Researcher: A loop phenylalanine stands out in this otherwise highly charged site on a SPOR domain-containing protein from Alphaproteobacteria.

The target is: MTERRTERPLVIESIETPDGDRCVDIFRRADNTYGFEVYRRDLEDPSGWFPIGRHRFTNYESEDEARAAARQKIGWLP

The starting antibody Fv is: VH: EVQLVQSGAEVKKPGSSVKVSCKASGYSITRSLMHWVRQAPGQSLEWIGYIDPKDSETDYNQKFKNRATLTVDNPTNTAYMELSSLRSEDTAFYYCVNGLSVPRYWGQGTLVTVSS VL: DIQLTQSPSTLSASVGDRVTITCRASESLIEDGKNYLTWFQQKPGKAPKLLMYAADKLASGVPSRFSGSGSGTEFTLTISSLQPDDFATYYCQQGYDARWSFGQGTKVEVK

Co-folded model of the target and the binder:
């Protein structure tokens, strides 16, 4: 299962829906593992993005593997 | 004022299904997730799952994954929870709850009684 | 999934008492300095009422005798001077992600 981490990962790409209330981040961690996470925000409450899933705790060895996993698990992702 | 108004109490036989509605007013359900939570009389709260009204994505507590179905009808601002193959232990108050991290808005609850 | 354990399960108290309820999470609930722990009050026959969010922030309209503390995996709800309206059941909830969990509840009863 996923490990909790204290370091903020480097966001490689943030893929946002046109209406601006959902996004997926593809990121790299300091140990050179990769991950992704899906976020939601309430556009009438600008407090920020909330992570919906537990995807960010899964380690991938490459950016391509993380992107493939994101496309498999997140239906709206192109 | 935000209100979540649920359908009325139901009495069901074992093996049947129930569908509870949750109509929102003063708030578009597409702004957030709609969760469903139940509470058997005298017991603690139990999370059933959520639906995202924007894309109909769902996630369920594994306990309910094969019996619960969450849907929305965005034009009527209404969410639905259907629970199939009912058993006596499904007797509970069922709540719709709107929120991301914080359960912000609660419906009034719907008592579903399953009796033989 | 994240499990929440409350203690005590039942607490007998008198008006004026200081009441402390603990919630322990099986995994840390903090991310970017924010604790995703919420407290609710529930009276018989009613839906839960939001009491505290983000561990220590008081919900609108909630009396200041309620306070919250804790971080990570250990959290506390305190009622500084119990009032008659405070006899109820209290729940903690985690919203660290959208797969919510609830503690089993703490019933605060008249001694």
């Amino acid at each position: 299962m996923t490990e909790r981490r204290t370091e903020r990962p480097l966001v490689i790409e943030s893929i946002e829906t046109p209406d601006g209330d959902r996004c997926v981040d593809i990121f790299r961690r300091a140990d050179n593992t990769y991950g992704f996470e899906v976020y939601r925000r309430d556009l009438e409450d600008p407090s920020g993005w909330f992570p919906i899933g537990r995807h960010r705790f899964t380690n991938y060895e490459s950016e391509d593997e993380a992107r493939a996993a994101a496309r498999q698990k997140i239906g709206w992702l192109p | 004022e935000v209100q979540l108004v649920q359908s009325g109490a139901e009495v069901k036989k074992p093996g049947s299904s129930v569908k509870v509605s949750c109509k929102a007013s003063g708030y578009s359900i597409t702004r957030s997730l709609m969760h469903w939570v139940r509470q058997a009389p005298g017991q603690s709260l139990e999370w059933i799952g959520y639906i995202d009204p924007k894309d109909s994505e769902t996630d369920y507590n594994q306990k309910f994954k094969n019996r619960a179905t969450l849907t929305v009808d965005n034009p009527t601002n209404t969410a639905y929870m259907e629970l199939s193959s009912l058993r006596s232990e499904d007797t509970a108050f069922y709540y719709c709850v709107n929120g991301l991290s914080v359960p912000r808005y609660w419906g009034q609850g719907t008592l579903v009684t399953v009796s033989s | 999934d994240i499990q929440l354990t409350q203690s005590p399960s039942t607490l007998s108290a008198s008006v004026g008492d200081r009441v402390t309820i603990t919630c322990r999470a099986s995994e840390s609930l903090i991310e970017d300095g924010k604790n995703y722990l919420t407290w609710f009050q529930q009276k018989p026959g009613k839906a839960p009422k939001l009491l505290m969010y983000a561990a220590d922030k008081l919900a609108s309209g909630v009396p200041s005798r309620f306070s919250g503390s804790g971080s990570g995996t250990e959290f506390t709800l305190t009622i500084s001077s119990l009032q008659p309206d405070d006899f109820a059941t209290y729940y903690c909830q985690q919203g660290y992600d959208a797969r919510w969990s609830f503690g089993q509840g703490t019933k605060v009863e008249v001694k």

Modeller: Every structure and outcome here comes from prediction, with no binding measured. Numbering is sequential along each chain. I label antibody residues heavy-chain or light-chain; the others, like that phenylalanine, Phe50, are the target's.

Researcher: Would the heavy-chain S101A mutant bind more weakly or more strongly than the start?

Modeller: Probably neither; they are predicted to be roughly equal. Serine and alanine both rest against Phe50 from CDR-H3, so the hydroxyl seems dispensable. The start remains the running best.

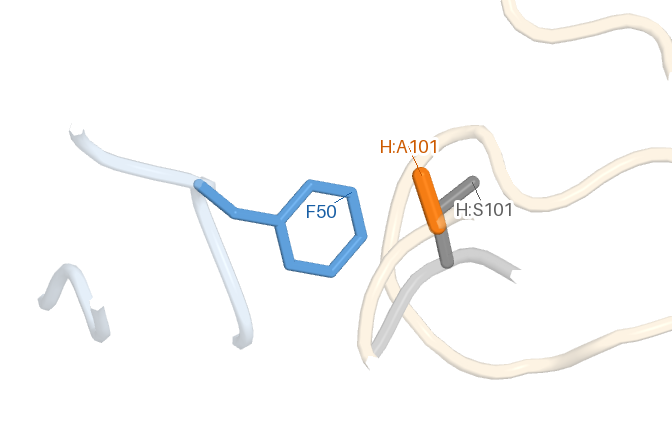
Heavy-chain S101A beside Phe50, with the old side chain gray, the new one orange and target residues blue. Each close-up shows one of several predicted models, with close polar atoms joined by dashes; the description keeps to bonds found in a majority of the models.

Researcher: Does heavy-chain L100T improve binding?

Modeller: Yes, predicted binding goes up, making this the running best. The CDR-H3 leucine lies against Arg40, Arg41 and Phe50. Threonine keeps the Phe50 contact and hydrogen-bonds to Asp42. Heavy-chain Ser32 also bonds to Asp42, while heavy-chain Arg31 loses its salt bridge there. A small polar side chain probably suits this carboxylate better.

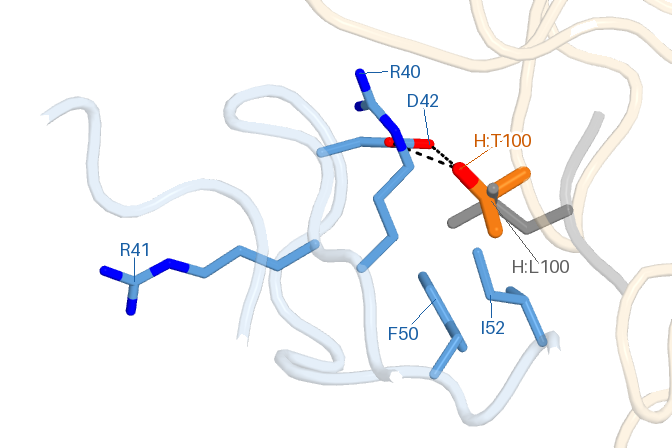
Heavy-chain L100T with Arg40, Arg41, Asp42 and Phe50.

Researcher: Tell me if light-chain D32S+R99H compromises binding.

Modeller: Yes, predicted binding suffers, so both are dropped. In CDR-L1, serine forfeits the aspartate's salt bridge to Arg8. In CDR-L3, histidine still touches Arg54 and removes a positive charge near it. The lost bridge is the likelier cost, though the changes aren't separated.

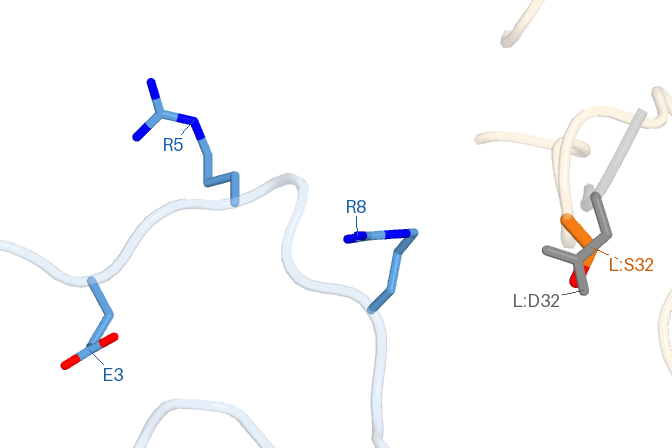
Light-chain D32S with Glu3, Arg5 and Arg8.

Researcher: Does light-chain Y96E bind more tightly or more loosely than the running best?

Modeller: Neither; it is expected to bind about as well, and tyrosine stays. The CDR-L3 ring contacts Arg4 and hydrogen-bonds to Arg56, whereas glutamate forms salt bridges with both. Charge pairing apparently compensates for the ring.

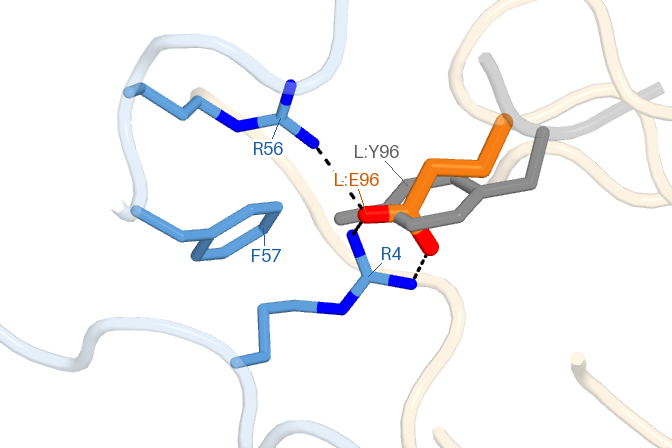
Light-chain Y96E with Arg4, Arg56 and Phe57.

Researcher: Would light-chain S28A+E31V be weaker or stronger?

Modeller: Weaker, the model predicts, so neither is kept. Alanine touches Glu3 but loses the serine's backbone hydrogen bond to Arg4. Valine gives up the glutamate's salt bridges to Arg5 and Arg56 and finds no lasting partner. Either CDR-L1 loss could matter.

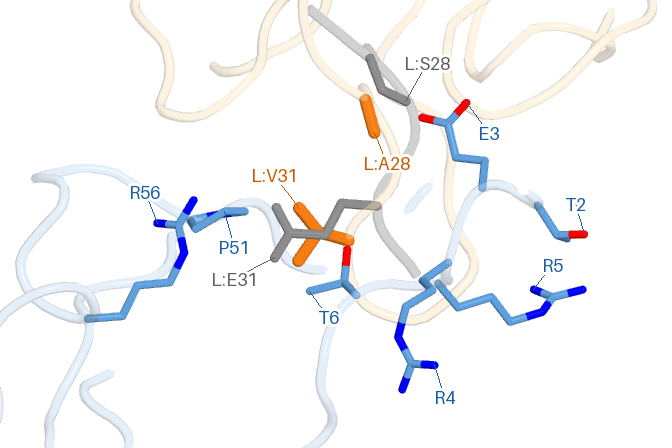
Light-chain S28A+E31V with Glu3, Arg4, Arg5 and Arg56.

Researcher: Does heavy-chain Y105E + light-chain K34T help?

Modeller: No, computed binding stays about the same, and the running best stands. The CDR-H3 tyrosine only grazes Glu44, but the CDR-L1 lysine touches Phe50 and hydrogen-bonds to the backbones of Ser47 and Trp49. Neither replacement holds a contact. New salt bridges, from heavy-chain Arg31 to Asp21 and heavy-chain Asp52 to Arg22, may offset that.

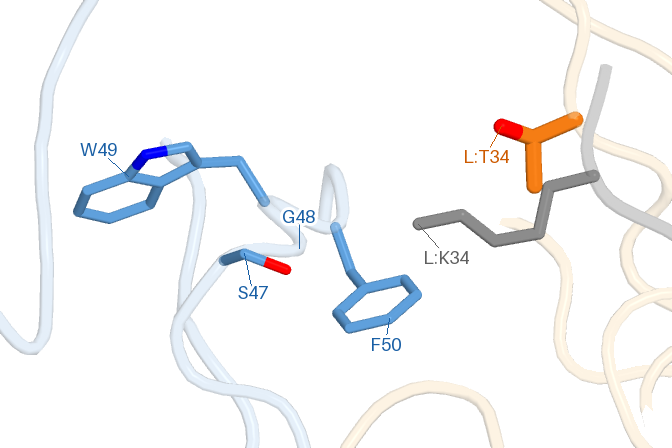
Light-chain K34T with Ser47, Trp49 and Phe50.

Researcher: Tell me whether heavy-chain D52E + light-chain I30S hurts binding.

Modeller: It doesn't; it strengthens predicted binding and becomes the running best. The CDR-H2 glutamate preserves the aspartate's salt bridge to Arg40. In CDR-L1, isoleucine only brushes Glu3 and Arg4, while serine settles against Glu3 and makes a backbone-to-backbone hydrogen bond with Arg4. A smaller residue may let the backbones approach, but credit belongs to the pair.

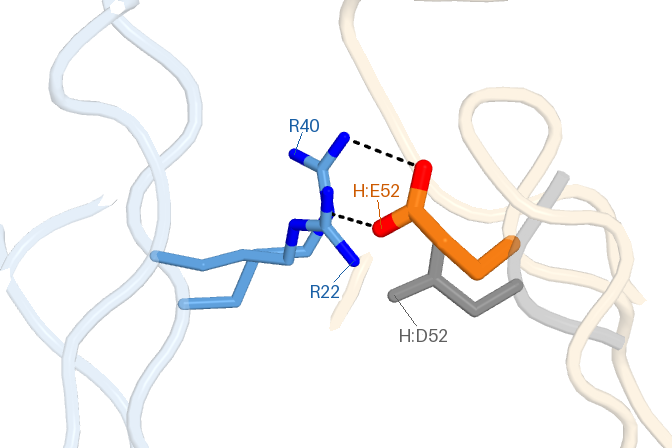
Heavy-chain D52E with Arg22 and Arg40.

Researcher: Is light-chain S28D tighter or looser?

Modeller: Neither; it is modelled as about equal and isn't adopted. Serine's hydrogen bonds to Thr2 and Arg4 disappear, and aspartate merely skims Arg5. Heavy-chain Tyr50 regains a hydrogen bond to the Ile52 backbone, which may compensate.

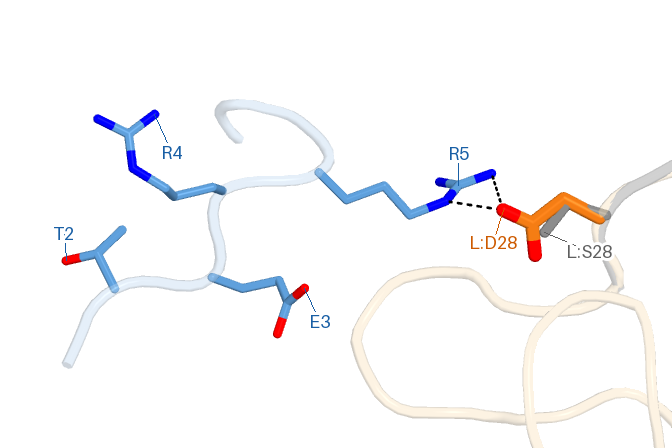
Light-chain S28D with Thr2, Arg4 and Arg5.

Researcher: Would heavy-chain R31P+D55I weaken or strengthen binding?

Modeller: Weaken it, by prediction, so both are discarded. In CDR-H1, proline keeps the backbone hydrogen bond to Arg40 and touches Asp21, but loses the arginine's salt bridge to Glu44. In CDR-H2, isoleucine hardly reaches Arg22, the aspartate's salt-bridge partner. Removing these charges plausibly explains the decline.

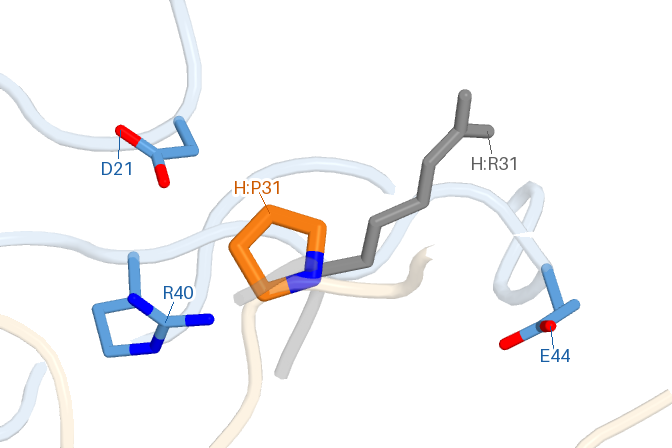
Heavy-chain R31P with Asp21, Arg40 and Glu44.

Researcher: Does light-chain D32F+A98T bind better?

Modeller: No, it is predicted to bind worse, and we keep neither. Phenylalanine spreads along Thr6 to Pro9, losing the aspartate's backbone hydrogen bond to Glu3. The CDR-L3 threonine retains alanine's contact with Ile52 and bonds to its backbone. Despite those additions, heavy-chain Thr100 leaves Phe50 and light-chain Asp97 loses its salt bridge to Arg56, suggesting the bulk disturbs the fit.

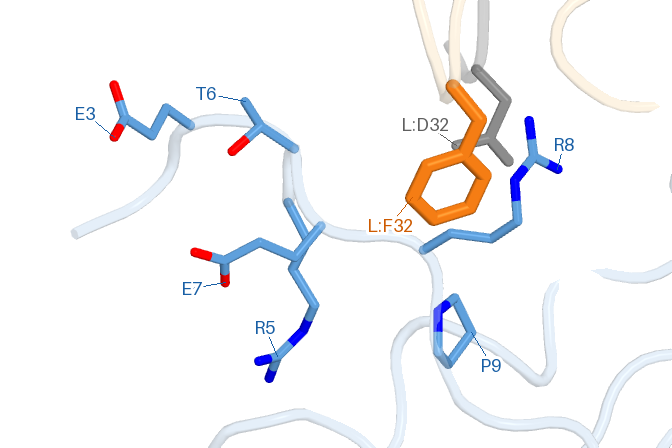
Light-chain D32F with Glu3, Thr6, Glu7, Arg8 and Pro9.

Researcher: Tell me if heavy-chain D55L compromises binding.

Modeller: Yes, modelled binding is compromised, so aspartate stays. Leucine nestles against Arg22 and Trp76 but cannot form the salt bridge, and heavy-chain Thr30 loses its backbone hydrogen bond to Arg40. Heavy-chain Glu52 picks up Arg22, though close to the like-charged Asp21. This single change suggests the position prefers an acid to a hydrophobe.

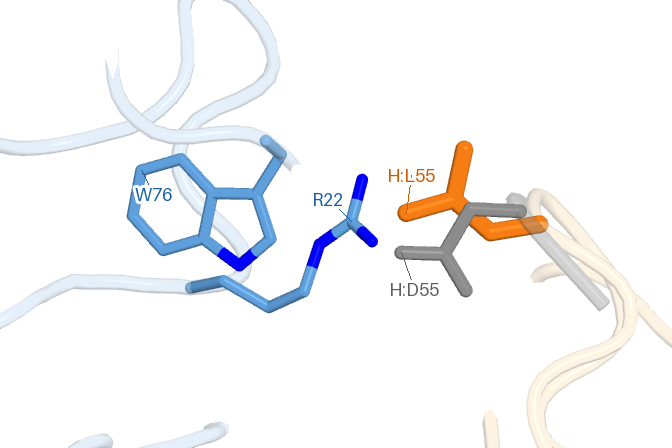
Heavy-chain D55L with Arg22 and Trp76.

Researcher: Does heavy-chain E57D + light-chain A98N bind more tightly or more loosely?

Modeller: More loosely in the prediction, so the running best holds. Neither CDR-H2 acid has a persistent target contact. Asparagine trades alanine's packing on Ile52 for a hydrogen bond to the Pro51 backbone. That may be a poor exchange, though an indirect heavy-chain effect remains possible.

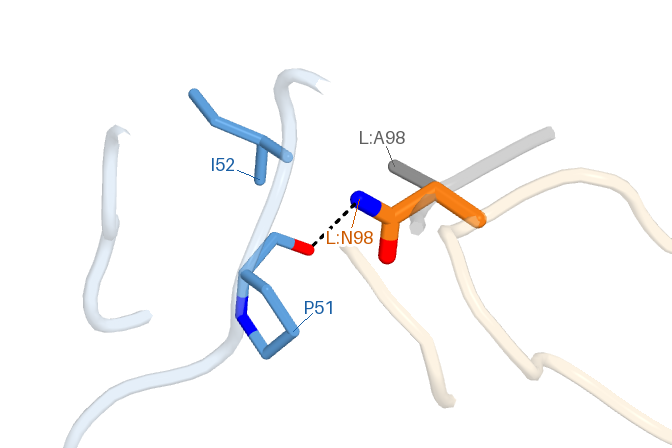
Light-chain A98N with Pro51 and Ile52.

Researcher: Would heavy-chain Y50W + light-chain S28I be weaker or stronger?

Modeller: Stronger, the model predicts, and it becomes the running best. The CDR-H2 tryptophan, like tyrosine, only grazes Ile52. Isoleucine loses serine's hydrogen bond to Thr2, but keeps the backbone bond to Arg4 and lies along Thr2, Glu3 and Arg4. Heavy-chain Glu52 also gains a salt bridge to Arg22. The added packing may help, but neither change is tested alone.

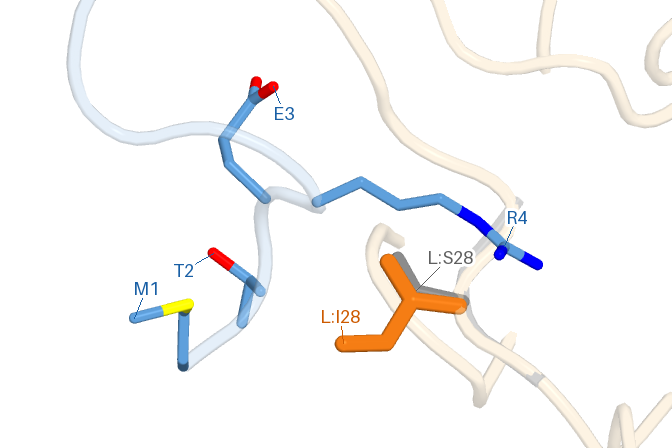
Light-chain S28I with Thr2, Glu3 and Arg4.

Researcher: Does light-chain Y96W improve binding?

Modeller: No, predicted binding is about the same, so tyrosine remains. Tryptophan loses the hydrogen bonds to Arg4 and Arg56 but presses against both, and still touches Phe57. These arginines seem to accept either an aromatic ring or an acid.

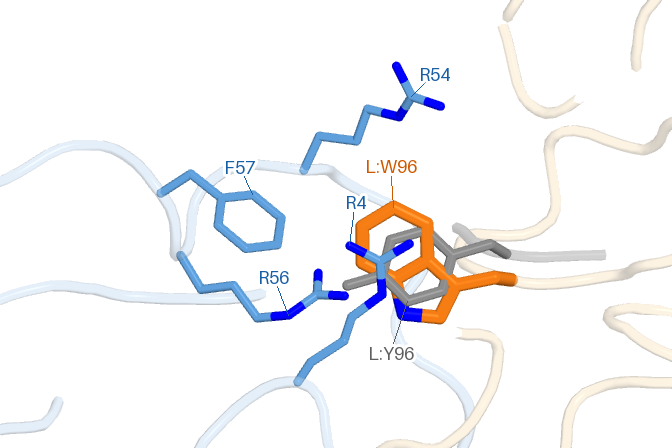
Light-chain Y96W with Arg4, Arg56 and Phe57.

Researcher: Tell me whether light-chain D97E+A98S harms binding.

Modeller: Yes, computed binding declines, and neither is retained. The CDR-L3 glutamate keeps aspartate's Arg54 contact and Arg56 salt bridge, and escapes the like-charged Glu37. But serine scarcely touches Ile52, where alanine packs, and light-chain Tyr36 loses Pro51. Looser nonpolar packing may be responsible.

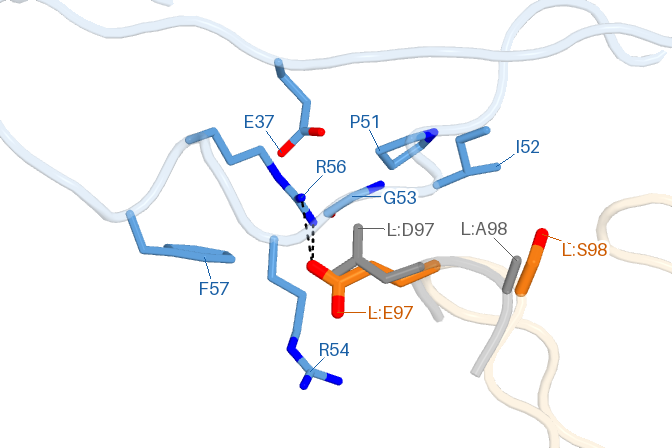
Light-chain D97E+A98S with Glu37, Pro51, Ile52, Arg54 and Arg56.

Researcher: Is heavy-chain T100L + light-chain D97E tighter or looser?

Modeller: Looser, by prediction, so both are set aside. Leucine contacts Arg40 through Asp42 and Phe50, but Asp42 loses its hydrogen bonds from threonine and heavy-chain Ser32. Glutamate keeps the Arg56 bridge, stays near Glu37 and leaves Arg54. This fits the earlier preference for threonine, although glutamate may contribute.

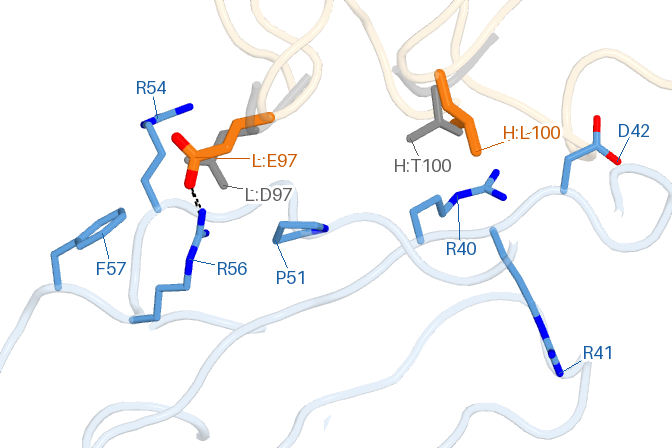
Heavy-chain T100L and light-chain D97E with Arg40, Asp42, Arg54 and Arg56.

Researcher: Which design is best overall?

Modeller: The one carrying heavy-chain Y50W+D52E+L100T and light-chain S28I+I30S. It is predicted to bind far better than the start, with moderate confidence in the interface.

Its sequence is: VH: EVQLVQSGAEVKKPGSSVKVSCKASGYSITRSLMHWVRQAPGQSLEWIGWIEPKDSETDYNQKFKNRATLTVDNPTNTAYMELSSLRSEDTAFYYCVNGTSVPRYWGQGTLVTVSS VL: DIQLTQSPSTLSASVGDRVTITCRASEILSEDGKNYLTWFQQKPGKAPKLLMYAADKLASGVPSRFSGSGSGTEFTLTISSLQPDDFATYYCQQGYDARWSFGQGTKVEVK

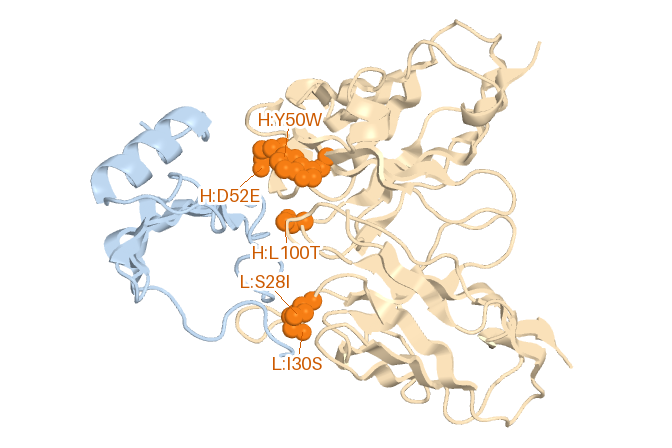
The final complex, with the target pale blue, the binder pale orange and side chains differing from the start as orange spheres.

Researcher: What does this target want from a binder?

Modeller: The predictions favor acids facing its arginines: heavy-chain Glu52 and Asp55 at Arg22 and Arg40, and light-chain Glu31 and Asp32 at Arg5, Arg8 and Arg56. Its acids are met by heavy-chain Arg31 at Glu44, heavy-chain Lys54 at Asp19 and Asp21, and heavy-chain Arg104 at Asp45.

The clearest single gain is the small, polar heavy-chain Thr100 between Asp42 and Phe50. Light-chain Ile28 and Ser30 hold the target's N-terminal stretch through packing and backbone bonds, though each arrives with another change. Heavy-chain 101 tolerates alanine, and light-chain 96 accepts tyrosine, tryptophan or glutamate.

The predictions argue against replacing salt-bridging acids with hydrophobes, especially at heavy-chain 55. More tentatively, since the evidence comes from paired changes, avoid lengthening light-chain Asp97 or putting a larger, polar residue in place of light-chain Ala98 against Ile52.